# Substitutions in a nanobody against a DUF4030 domain-containing protein from Bacillaceae

The target was a DUF4030 domain-containing protein from Bacillaceae, possibly a single domain of it: MNPDQDQCKKCGAILENFLITKSWKRINCTIQTYKPLSFIISTSILSSDPTAKALGTEIESMIVEFLKSEEISPILDNEPYEIIVNSKDNKKIN

The starting binder was a nanobody, numbered here sequentially along the chain shown: QVQLQESGGGLVQPGGSLRLSCAASGTSVPHLVMGWYRQAPGKERELVASITRSGKPEYAESVEGRFTISRDNVKNTLYLQMNSLKPEDTAMYYCRDTLNDSWGQGTQVTVSS

Backbone model:
Amino acid sequence: MNPDQDQCKKCGAILENFLITKSWKRINCTIQTYKPLSFIISTSILSSDPTAKALGTEIESMIVEFLKSEEISPILDNEPYEIIVNSKDNKKIN
Amino acid sequence: QVQLQESGGGLVQPGGSLRLSCAASGTSVPHLVMGWYRQAPGKERELVASITRSGKPEYAESVEGRFTISRDNVKNTLYLQMNSLKPEDTAMYYCRDTLNDSWGQGTQVTVSS
């Protein structure tokens, strides 16, 4: 199994688990050769909102908690990753 | 769907106190950041206080030291304790769930002699 196929299976399994357990459809997982997995979360908040950074931080914490859980950690299997939380106007808020 | 209902507003004299409540219902997604906003006539709606799921509060400079935001995650209720009220605190106060961009209908606070 080549590295891209392995990352693809990890993304698929993790996303399916997230949708089932959290009922949240605004998360995506992307693959880039020789780069960490990217978990991208879309929000409806504007970057100018005074609570945008607080929201971005809380979302990231929730995703990290999920990825470290006993159910998900074995699937990730120490794969390096990053978490990107985007505002409605497409700015990183975490 | 997230539904928010505020209560606890009213008429109070300067220096008085009020406690606002906001009951949250109808969501399967956690309330990650909640906040109180206010809007006085002719002014834009402004953030008064916010609180994260873990309980970290932030306050507008104008209310720091006088207002206290808190939440009860068992009752799904957000609170704003307002002390040392001033006429400039007169406004419609709104509860918000930031993730869902859900707002209550508001509760009027009037501070007048």
């Amino acid at each position: 199994m080549n590295p891209d196929q392995d990352q693809c299976k990890k993304c698929g399994a993790i996303l399916e688990n997230f949708l089932i357990t959290k009922s949240w459809k605004r998360i995506n997982c992307t693959i880039q050769t020789y780069k960490p997995l990217s978990f991208i979360i879309s929000t409806s908040i504007l970057s100018s909102d005074p609570t945008a950074k607080a929201l971005g931080t809380e979302i990231e914490s929730m995703i990290v908690e999920f990825l470290k859980s006993e159910e998900i950690s074995p699937i990730l299997d120490n794969e390096p990753y990053e978490i990107i939380v985007n505002s409605k106007d497409n700015k990183k808020i975490n | 769907q997230v539904q928010l209902q505020e209560s606890g507003g009213g008429l109070v004299q300067p220096g008085g106190s009020l406690r606002l409540s906001c009951a949250a219902s109808g969501t399967s997604v956690p309330h990650l950041v909640m906040g109180w906003y206010r809007q006085a006539p002719g002014k834009e709606r402004e953030l008064v206080a916010s609180i994260t799921r873990s309980g970290k509060p932030e306050y507008a400079e104008s209310v720091e030291g006088r207002f206290t935001i808190s939440r009860d995650n068992v009752k799904n209720t957000l609170y704003l304790q307002m002390n040392s009220l001033k006429p400039e605190d007169t406004a419609m106060y709104y509860c918000r769930d930031t993730l869902n961009d859900s707002w209550g209908q508001g509760t009027q606070v009037t501070v007048s002699s």

All structures were modelled, and every reported effect rests on an interface score from a structure prediction model, not on a measurement.

## p.Val33Asp, p.Thr52Leu and p.Glu58Ile

The first mutant carried three substitutions in the starting design, its parent. Val33, in CDR1, packed against target Thr51, Ala54, Leu55 and Glu58. Thr52, in CDR2, lay against target Glu58, and the binder's own Glu58, also in CDR2, had no steady partner. Given these three substitutions, the binder was predicted likely to bind the target better, and the mutant became the new parent.

The modelled pose shifted. Asp33 kept only Leu55, with its negative charge close to that of target Glu58. Leu52 packed on Ala54, and Ile58 on Pro50 and Thr51. Tyr37 gained a hydrogen bond to Asp49, and Ser50 one to Thr51, while Leu32 lost its contacts with Leu55, Glu58 and Ile59. The added nonpolar contacts in CDR2 probably helped, but the three effects could not be separated.

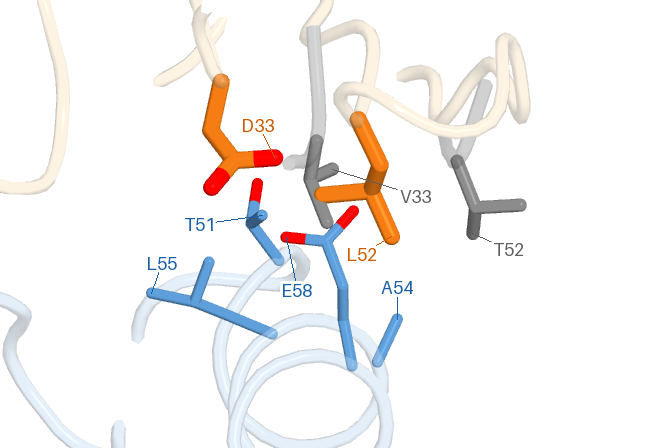
Close-up of p.Val33Asp and p.Thr52Leu, with the old side chains in gray, the new ones in orange and target Thr51, Ala54, Leu55 and Glu58 in blue. The close-ups each come from a single predicted structure, whose polar contacts are dashed; a bond that most other predictions lack is treated as absent in the text.

## p.Asp33Ser, p.Leu52Gly and p.Ile58Phe

The next mutant changed the same three positions. In the parent, Asp33 packed on target Leu55, Leu52 on Ala54, and Ile58 on Pro50 and Thr51. Predicted binding of the target after p.Asp33Ser, p.Leu52Gly and p.Ile58Phe deteriorated severely, and the parent was retained.

The model gave no dependable placement of this mutant, so no new contacts could be read. Glycine has no side chain with which to replace that of Leu52, which may have contributed, although the substitutions were not tested apart.

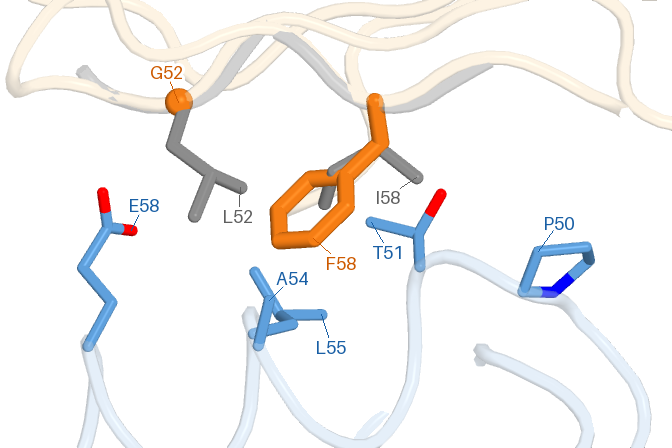
Close-up of p.Ile58Phe and p.Leu52Gly laid onto the parent's pose, with target Pro50, Thr51, Ala54, Leu55 and Glu58.

## p.Asp33Gln, p.Leu52Lys and p.Asn100Lys

Here Asp33 and Leu52, with their contacts to target Leu55 and Ala54, were replaced together with Asn100, a CDR3 residue that came only marginally near target Ser23 and Trp24. The three substitutions were flagged as a possible affinity loss, and a large one, so the parent stayed in place.

Again the modelled complex was too uncertain to interpret. A charged lysine is a poor substitute for leucine against an alanine, which may be part of the explanation.

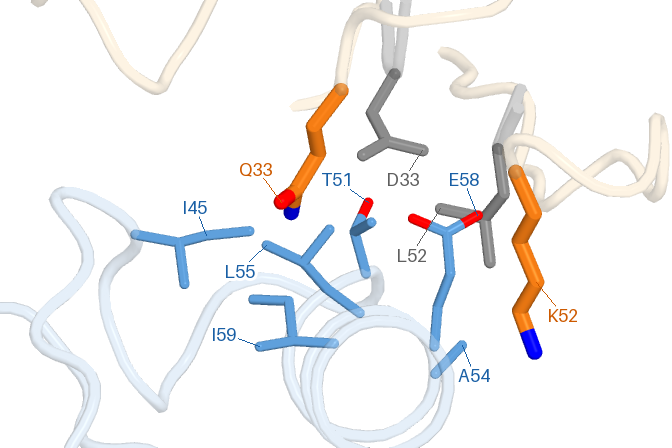
Close-up of p.Asp33Gln and p.Leu52Lys laid onto the parent's pose, with target Ile45, Thr51, Ala54, Leu55, Glu58 and Ile59.

## p.Leu52Thr, p.Ile58Glu and p.Asn100Asp

This mutant restored the starting residues at positions 52 and 58 and placed an acid at position 100. The side chains removed were Leu52, on target Ala54; Ile58, on Pro50 and Thr51; and Asn100, at the margin of Ser23 and Trp24. If given these substitutions, the binder was expected to bind the target far worse, and the parent was not replaced.

No reliable arrangement emerged from the model. Two nonpolar side chains had been exchanged for polar ones, a plausible cause, but the share of p.Asn100Asp remained unknown.

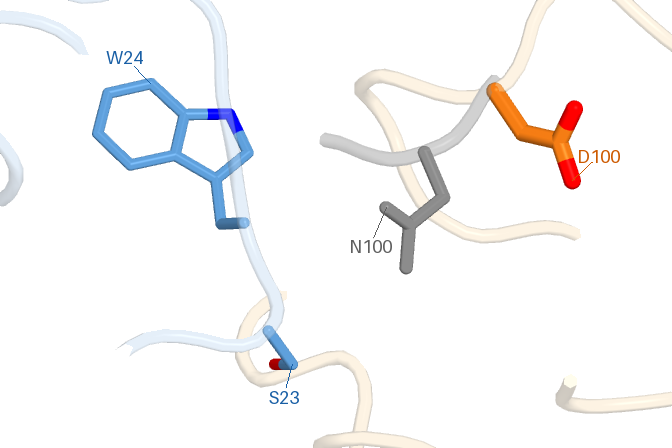
Close-up of p.Asn100Asp laid onto the parent's pose, with target Ser23 and Trp24.

## p.Ile58His

A single substitution followed in CDR2, where Ile58 packed on target Pro50 and Thr51. Predicted binding of the target after p.Ile58His deteriorated greatly, and the parent was kept.

The pose could not be trusted, so the fate of the individual contacts was unclear. With no other change present, the predicted loss belonged to this substitution, and the likely reason was the exchange of an aliphatic side chain for a polar ring.

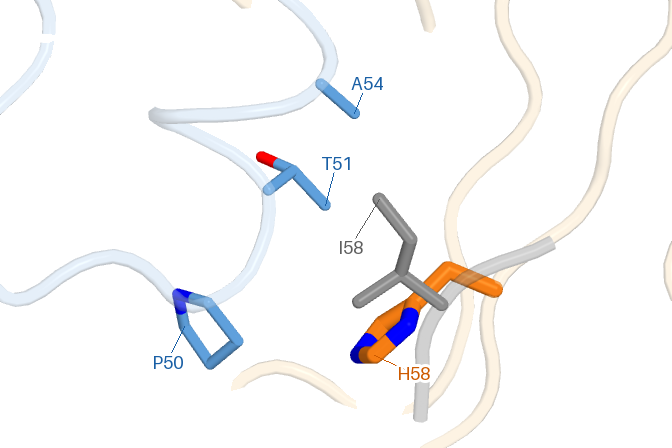
Close-up of p.Ile58His, with target Pro50, Thr51 and Ala54.

## p.His31Phe and p.Thr98Ile

His31, in CDR1, had no steady target contact, and Thr98, in CDR3, only grazed target Ile45 and Leu55. The pair of substitutions was flagged as a possible affinity gain, and the mutant was adopted as the parent.

Phe31 still had no steady partner. Ile98 remained at the fringe of Ile45 and Leu55 and now also came near Thr51. A larger nonpolar side chain at position 98 may suit these neighbors better, but the contacts changed little and the two substitutions were not separated.

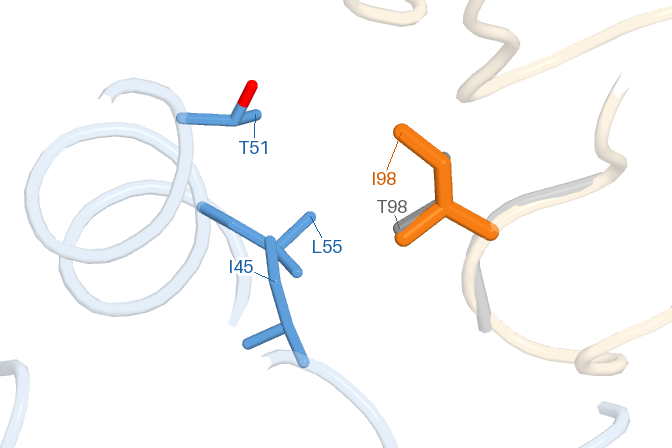
Close-up of p.Thr98Ile, with target Ile45, Thr51 and Leu55.

## p.Asp33Asn and p.Arg53Tyr

Asp33 packed on target Leu55. Arg53, in CDR2, formed a salt bridge with target Glu58, packed on Glu58 and Met62, and bonded to Glu58 through its backbone. With both residues replaced, the binder was predicted likely to bind the target much worse, and the parent was retained.

Asn33 kept its contact with Leu55, and Tyr53 kept only Met62. Ser54 gained hydrogen bonds to Glu58, and Arg96 one to Ser44, yet these did not compensate. The lost positive charge opposite Glu58 was the probable cause, though a contribution from p.Asp33Asn could not be excluded.

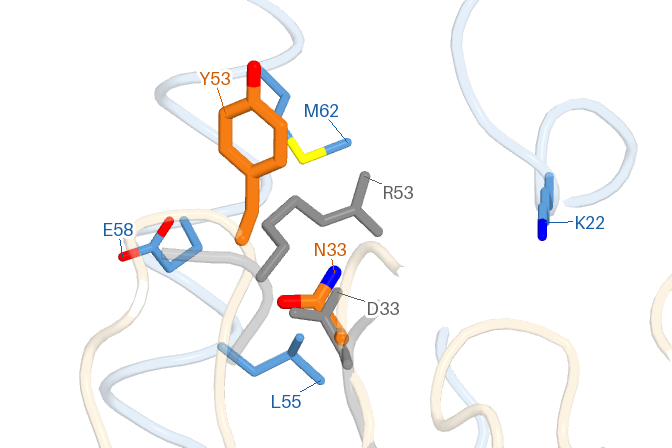
Close-up of p.Arg53Tyr and p.Asp33Asn, with target Lys22, Leu55, Glu58 and Met62.

## p.Ile58Tyr and p.Asp101Gln

Ile58 packed on target Pro50 and Thr51, and Asp101, in CDR3, on Ser44. Predicted binding of the target after these two substitutions deteriorated strongly, so the parent was carried forward unchanged.

Tyr58 touched Thr51 and Ala54 but no longer Pro50, and Gln101 had no steady contact. Leu52 gained Thr51, whereas Tyr37 lost Asp49 and Arg96 lost its hydrogen bond to the backbone of Ser44. The bulk of tyrosine may have disturbed the surrounding contacts, but p.Asp101Gln could equally have contributed.

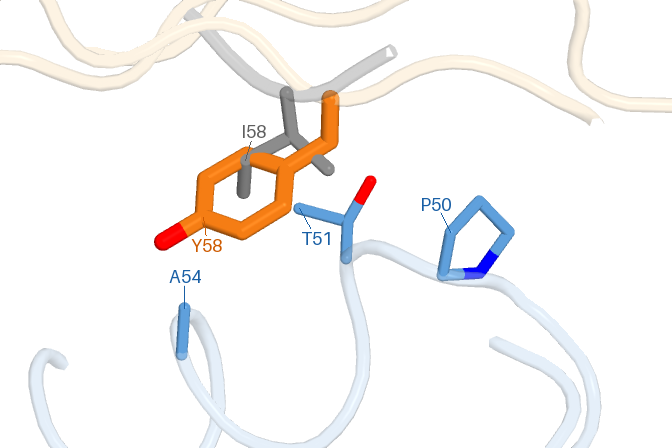
Close-up of p.Ile58Tyr, with target Pro50, Thr51 and Ala54.

## p.Leu99Glu

Leu99, in CDR3, packed on target Trp24 and Leu55. Its replacement by glutamate was flagged as a possible no-op for affinity, and the parent was left as it was.

Glu99 had no steady target contact. Elsewhere, Ile58 gained Ala54, Arg96 formed a hydrogen bond to Ser44, and the backbone of Ile98 formed another. These gains may have offset the lost nonpolar contacts.

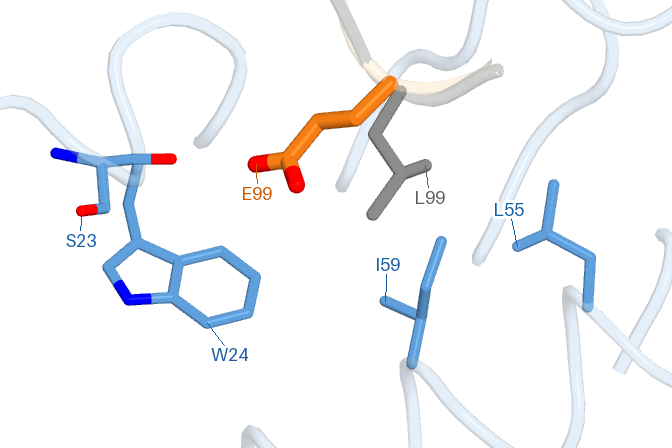
Close-up of p.Leu99Glu, with target Ser23, Trp24, Leu55 and Ile59.

## p.Ile58Val

Position 58 was tested again on its own, with Ile58 still packed on target Pro50 and Thr51. If given p.Ile58Val, the binder was predicted likely to bind the target no differently, and isoleucine was kept.

Val58 retained Pro50 but lost the steady contact with Thr51. Valine is only slightly smaller than isoleucine and equally nonpolar, which probably explains the tolerance.

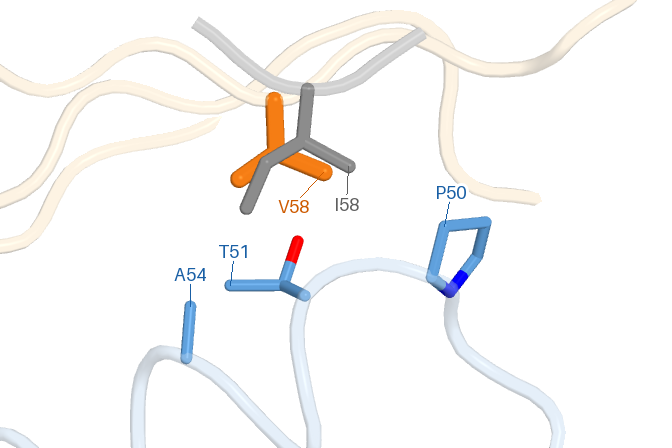
Close-up of p.Ile58Val, with target Pro50, Thr51 and Ala54.

## p.Met34Leu

Met34, in CDR1, had no steady contact with the target. Predicted binding of the target by this binder after p.Met34Leu improved, and the mutant became the parent.

Leu34 did not touch the target either. The gains lay elsewhere: the Arg53 side chain bonded to the backbone of Lys22, the Leu99 backbone bonded to Trp24, and Asn100 packed on Trp24. The effect was therefore presumably indirect, but the contacts do not show how it arose.

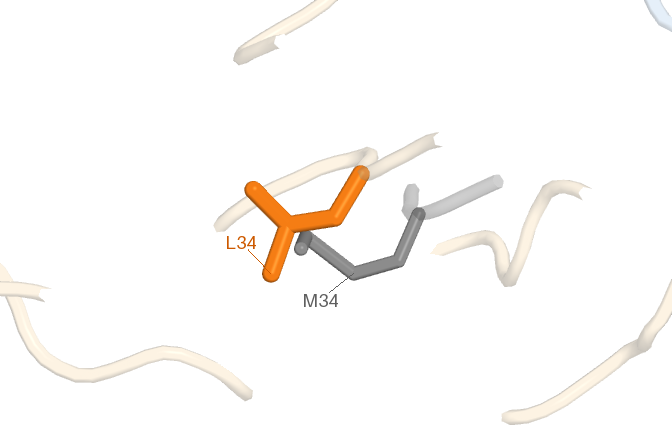
Close-up of p.Met34Leu, where no target residue is close enough to be drawn.

## p.Leu52Asn and p.Ile58His

Leu52, on target Ala54, and Ile58, on Pro50 and Thr51, were replaced together. The double substitution was flagged as a possible affinity loss of large size, and the parent remained.

The model did not commit to a binding arrangement. Both substitutions put polar groups where aliphatic ones had packed. Since p.Ile58His alone had already been predicted to be severely harmful, the mutant says little about Asn52.

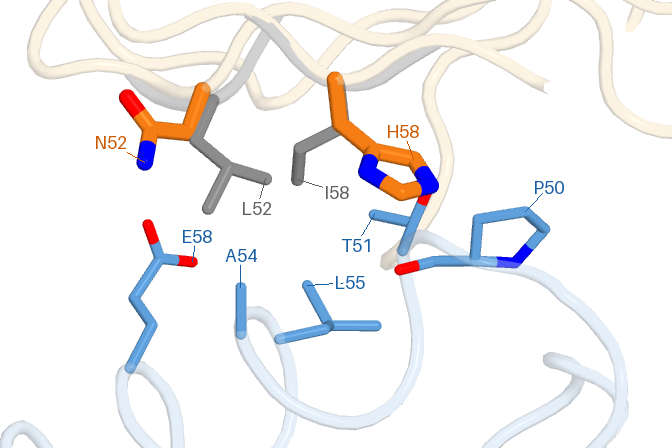
Close-up of p.Leu52Asn and p.Ile58His laid onto the parent's pose, with target Pro50, Thr51, Ala54, Leu55 and Glu58.

## p.Asp33Tyr

Asp33 packed on target Leu55, with its charge still near that of target Glu58. With tyrosine in its place, the binder was predicted likely to bind the target far worse, and Asp33 was kept.

The predicted pose was too uncertain to yield contacts. Tyrosine is much larger than aspartate and may not have fitted. This was a single substitution, so the predicted loss was its own.

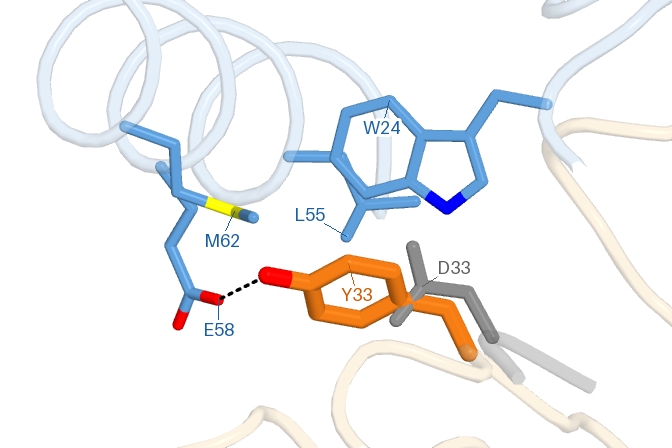
Close-up of p.Asp33Tyr, with target Trp24, Leu55, Glu58 and Met62.

## p.Arg53Ser, p.Leu99Ile and p.Asp101Pro

Arg53 held target Glu58 by a salt bridge, packed on Glu58 and Met62, and bonded to the backbone of Lys22. Leu99 packed on Trp24, Leu55 and Ile59, with a backbone hydrogen bond to Trp24, and Asp101 lay against Ser44. Predicted binding of the target after the three substitutions deteriorated sharply, and the parent was retained.

No contacts could be assigned with confidence. Serine cannot supply the positive charge of arginine, a likely factor, but the other two substitutions may also have mattered.

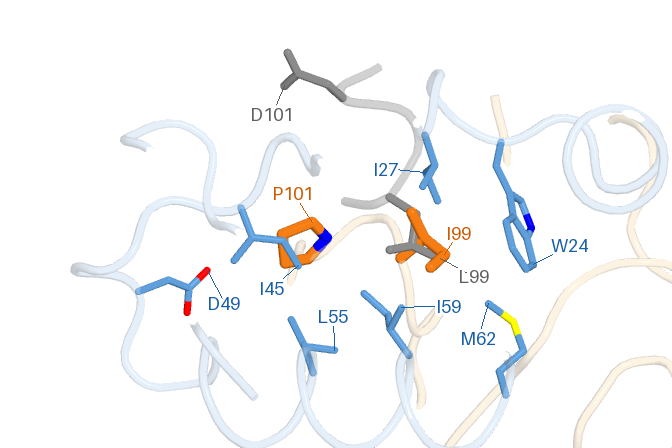
Close-up of p.Leu99Ile and p.Asp101Pro, with target Trp24, Ile27, Ile45, Asp49, Leu55, Ile59 and Met62.

## p.Thr27Ile, p.Leu32Thr and p.Ser50Gly

Thr27 and Leu32, both in CDR1, were only marginally close to target Ser23, whereas Ser50, in CDR2, packed on Thr51 and formed a hydrogen bond to it. Together, the substitutions were flagged as a possible affinity loss, again a large one, and the parent was not changed.

None of the three new residues held a steady contact. Leu47 gained Thr51, and Leu52 and Ile98 gained Leu55, but Leu52 left Ala54, and the hydrogen bonds from Arg53 to Lys22 and from the Leu99 backbone to Trp24 disappeared. Glycine cannot make the side-chain hydrogen bond of Ser50, a probable but unisolated cause.

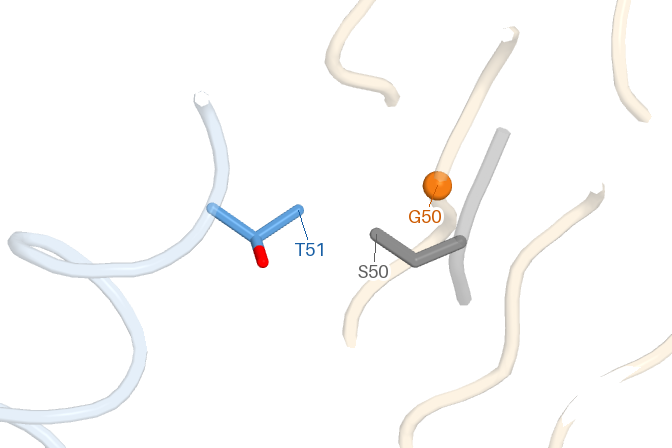
Close-up of p.Ser50Gly, with target Thr51.

## p.Leu32Ile, p.Ile58Phe and p.Asn100Ile

Leu32 was at the margin of target Ser23, and Ile58 packed on Pro50 and Thr51. Asn100 now packed on Trp24 and bonded through its side chain to the backbones of Ser23 and Lys25. If given these three substitutions, the binder was expected to bind the target much worse, and it did not displace the parent.

The modelled placement was again unreliable. Isoleucine cannot form the hydrogen bonds of Asn100, which may explain part of the loss, although Phe58 was also present.

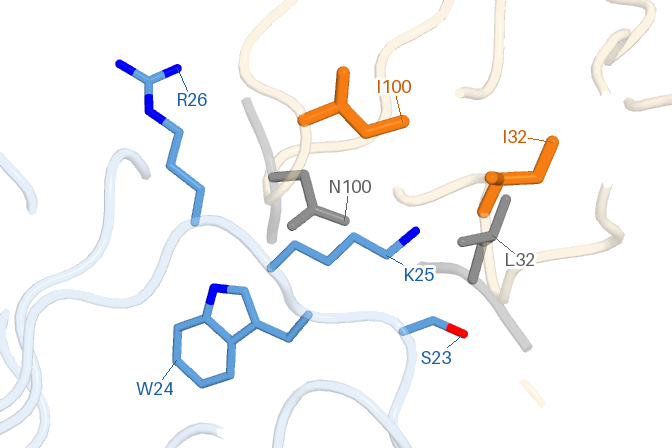
Close-up of p.Asn100Ile and p.Leu32Ile laid onto the parent's pose, with target Ser23, Trp24, Lys25 and Arg26.

## p.Asp33Tyr, p.Ile98Tyr and p.Leu99Glu

Asp33 packed on target Leu55, and Ile98 lay loosely near Ile45, Thr51 and Leu55. Leu99 packed on Trp24, Leu55 and Ile59 and bonded to Trp24 through its backbone. Predicted binding of the target after this triple substitution deteriorated heavily, and the parent was kept.

No interpretable pose resulted. Tyr33 had been predicted to be severely harmful by itself, so it may account for much of the loss; the effects of Tyr98 and Glu99 here remained open.

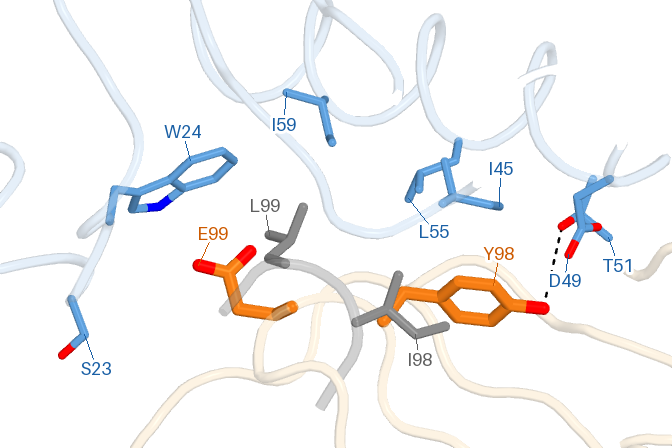
Close-up of p.Leu99Glu and p.Ile98Tyr, with target Ser23, Trp24, Ile45, Asp49, Thr51, Leu55 and Ile59.

## p.Arg53Ser and p.Ile58Thr

Arg53 made its salt bridge with target Glu58, its contacts with Glu58 and Met62 and its bond to the Lys22 backbone, while Ile58 packed on Pro50 and Thr51. The pair was flagged as a possible affinity loss of large size, and the parent stood.

Ser53 kept a hydrogen bond to Glu58, and Thr58 kept Pro50. Leu52 moved onto Leu55 and Glu58, and Lys56 gained Ala54, but Leu99 and Asn100 lost their hydrogen bonds to Trp24 and Ser23, and Asn100 no longer packed on Trp24. The missing arginine charge was a likely contributor, not separable from p.Ile58Thr.

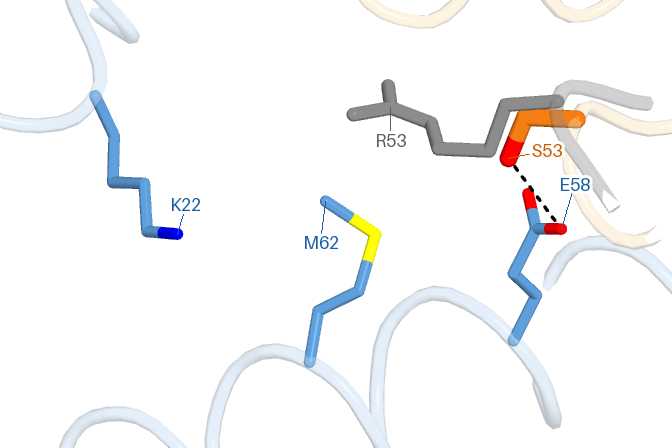
Close-up of p.Arg53Ser, with target Lys22, Glu58 and Met62.

## p.Phe31Gln and p.Leu52Lys

Phe31 was only marginally close to target Lys22 and Ser23, and Leu52 packed on Ala54. With both replaced, the binder was predicted likely to bind the target far worse, and the parent was retained.

The complex was not placed with confidence. Lysine brings a charge to a position where leucine had met alanine, a possible reason, but the effect of Gln31 was not isolated.

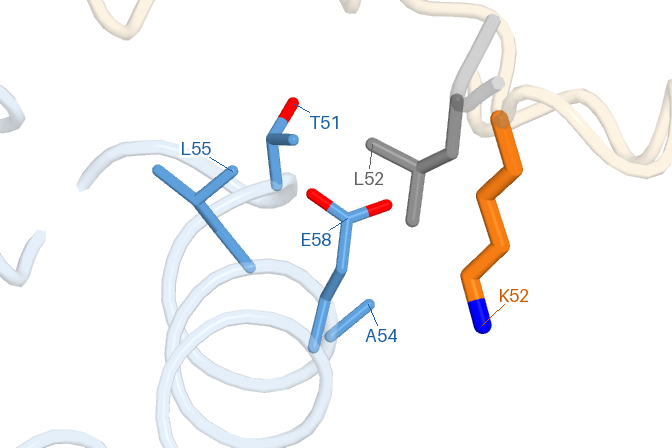
Close-up of p.Leu52Lys laid onto the parent's pose, with target Thr51, Ala54, Leu55 and Glu58.

## The final design

The best design was the p.Met34Leu mutant, which also carried p.His31Phe, p.Val33Asp, p.Thr52Leu, p.Glu58Ile and p.Thr98Ile. It was predicted to bind far better than the starting design: QVQLQESGGGLVQPGGSLRLSCAASGTSVPFLDLGWYRQAPGKERELVASILRSGKPIYAESVEGRFTISRDNVKNTLYLQMNSLKPEDTAMYYCRDILNDSWGQGTQVTVSS

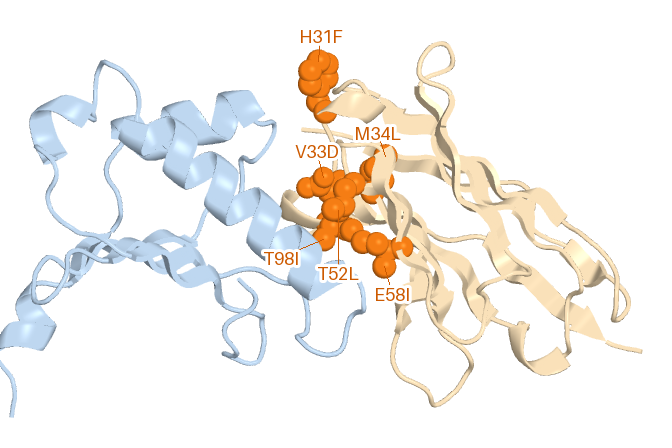
The whole final complex, with the target in pale blue, the binder in pale orange and the side chains that differ from the start as orange spheres.

## What this target wants from a binder

The predictions favored a small aliphatic side chain at binder position 58, against target Pro50 and Thr51. Isoleucine and valine were equivalent, histidine alone was severely unfavorable, and phenylalanine, tyrosine, threonine and glutamate appeared only in failed combinations. Leucine was favored at position 52, against Ala54; glycine, lysine, threonine and asparagine all failed there, but never alone.

Arginine was favored at position 53, where it could pair with the acidic target Glu58. Both mutants lacking it that gave readable poses lost the salt bridge, although each carried a second substitution. Aspartate was favored at position 33 despite its like charge near Glu58, which the contacts do not explain. Tyrosine there should be avoided, while serine, glutamine and asparagine were tested only in company.

In CDR3, Asn100 was best kept for its contacts with Ser23, Trp24 and Lys25, and Asp101 for its contact with Ser44, though neither was tested alone. Leu99 was less demanding: glutamate was tolerated in an earlier parent, before p.Met34Leu. Ser50, with its hydrogen bond to Thr51, also merits retention, with the same doubt. Tyr37, on Asp49, and Leu47, on Asp49 and Pro50, were never varied. Finally, p.Met34Leu showed that a residue without target contact can still matter to the prediction.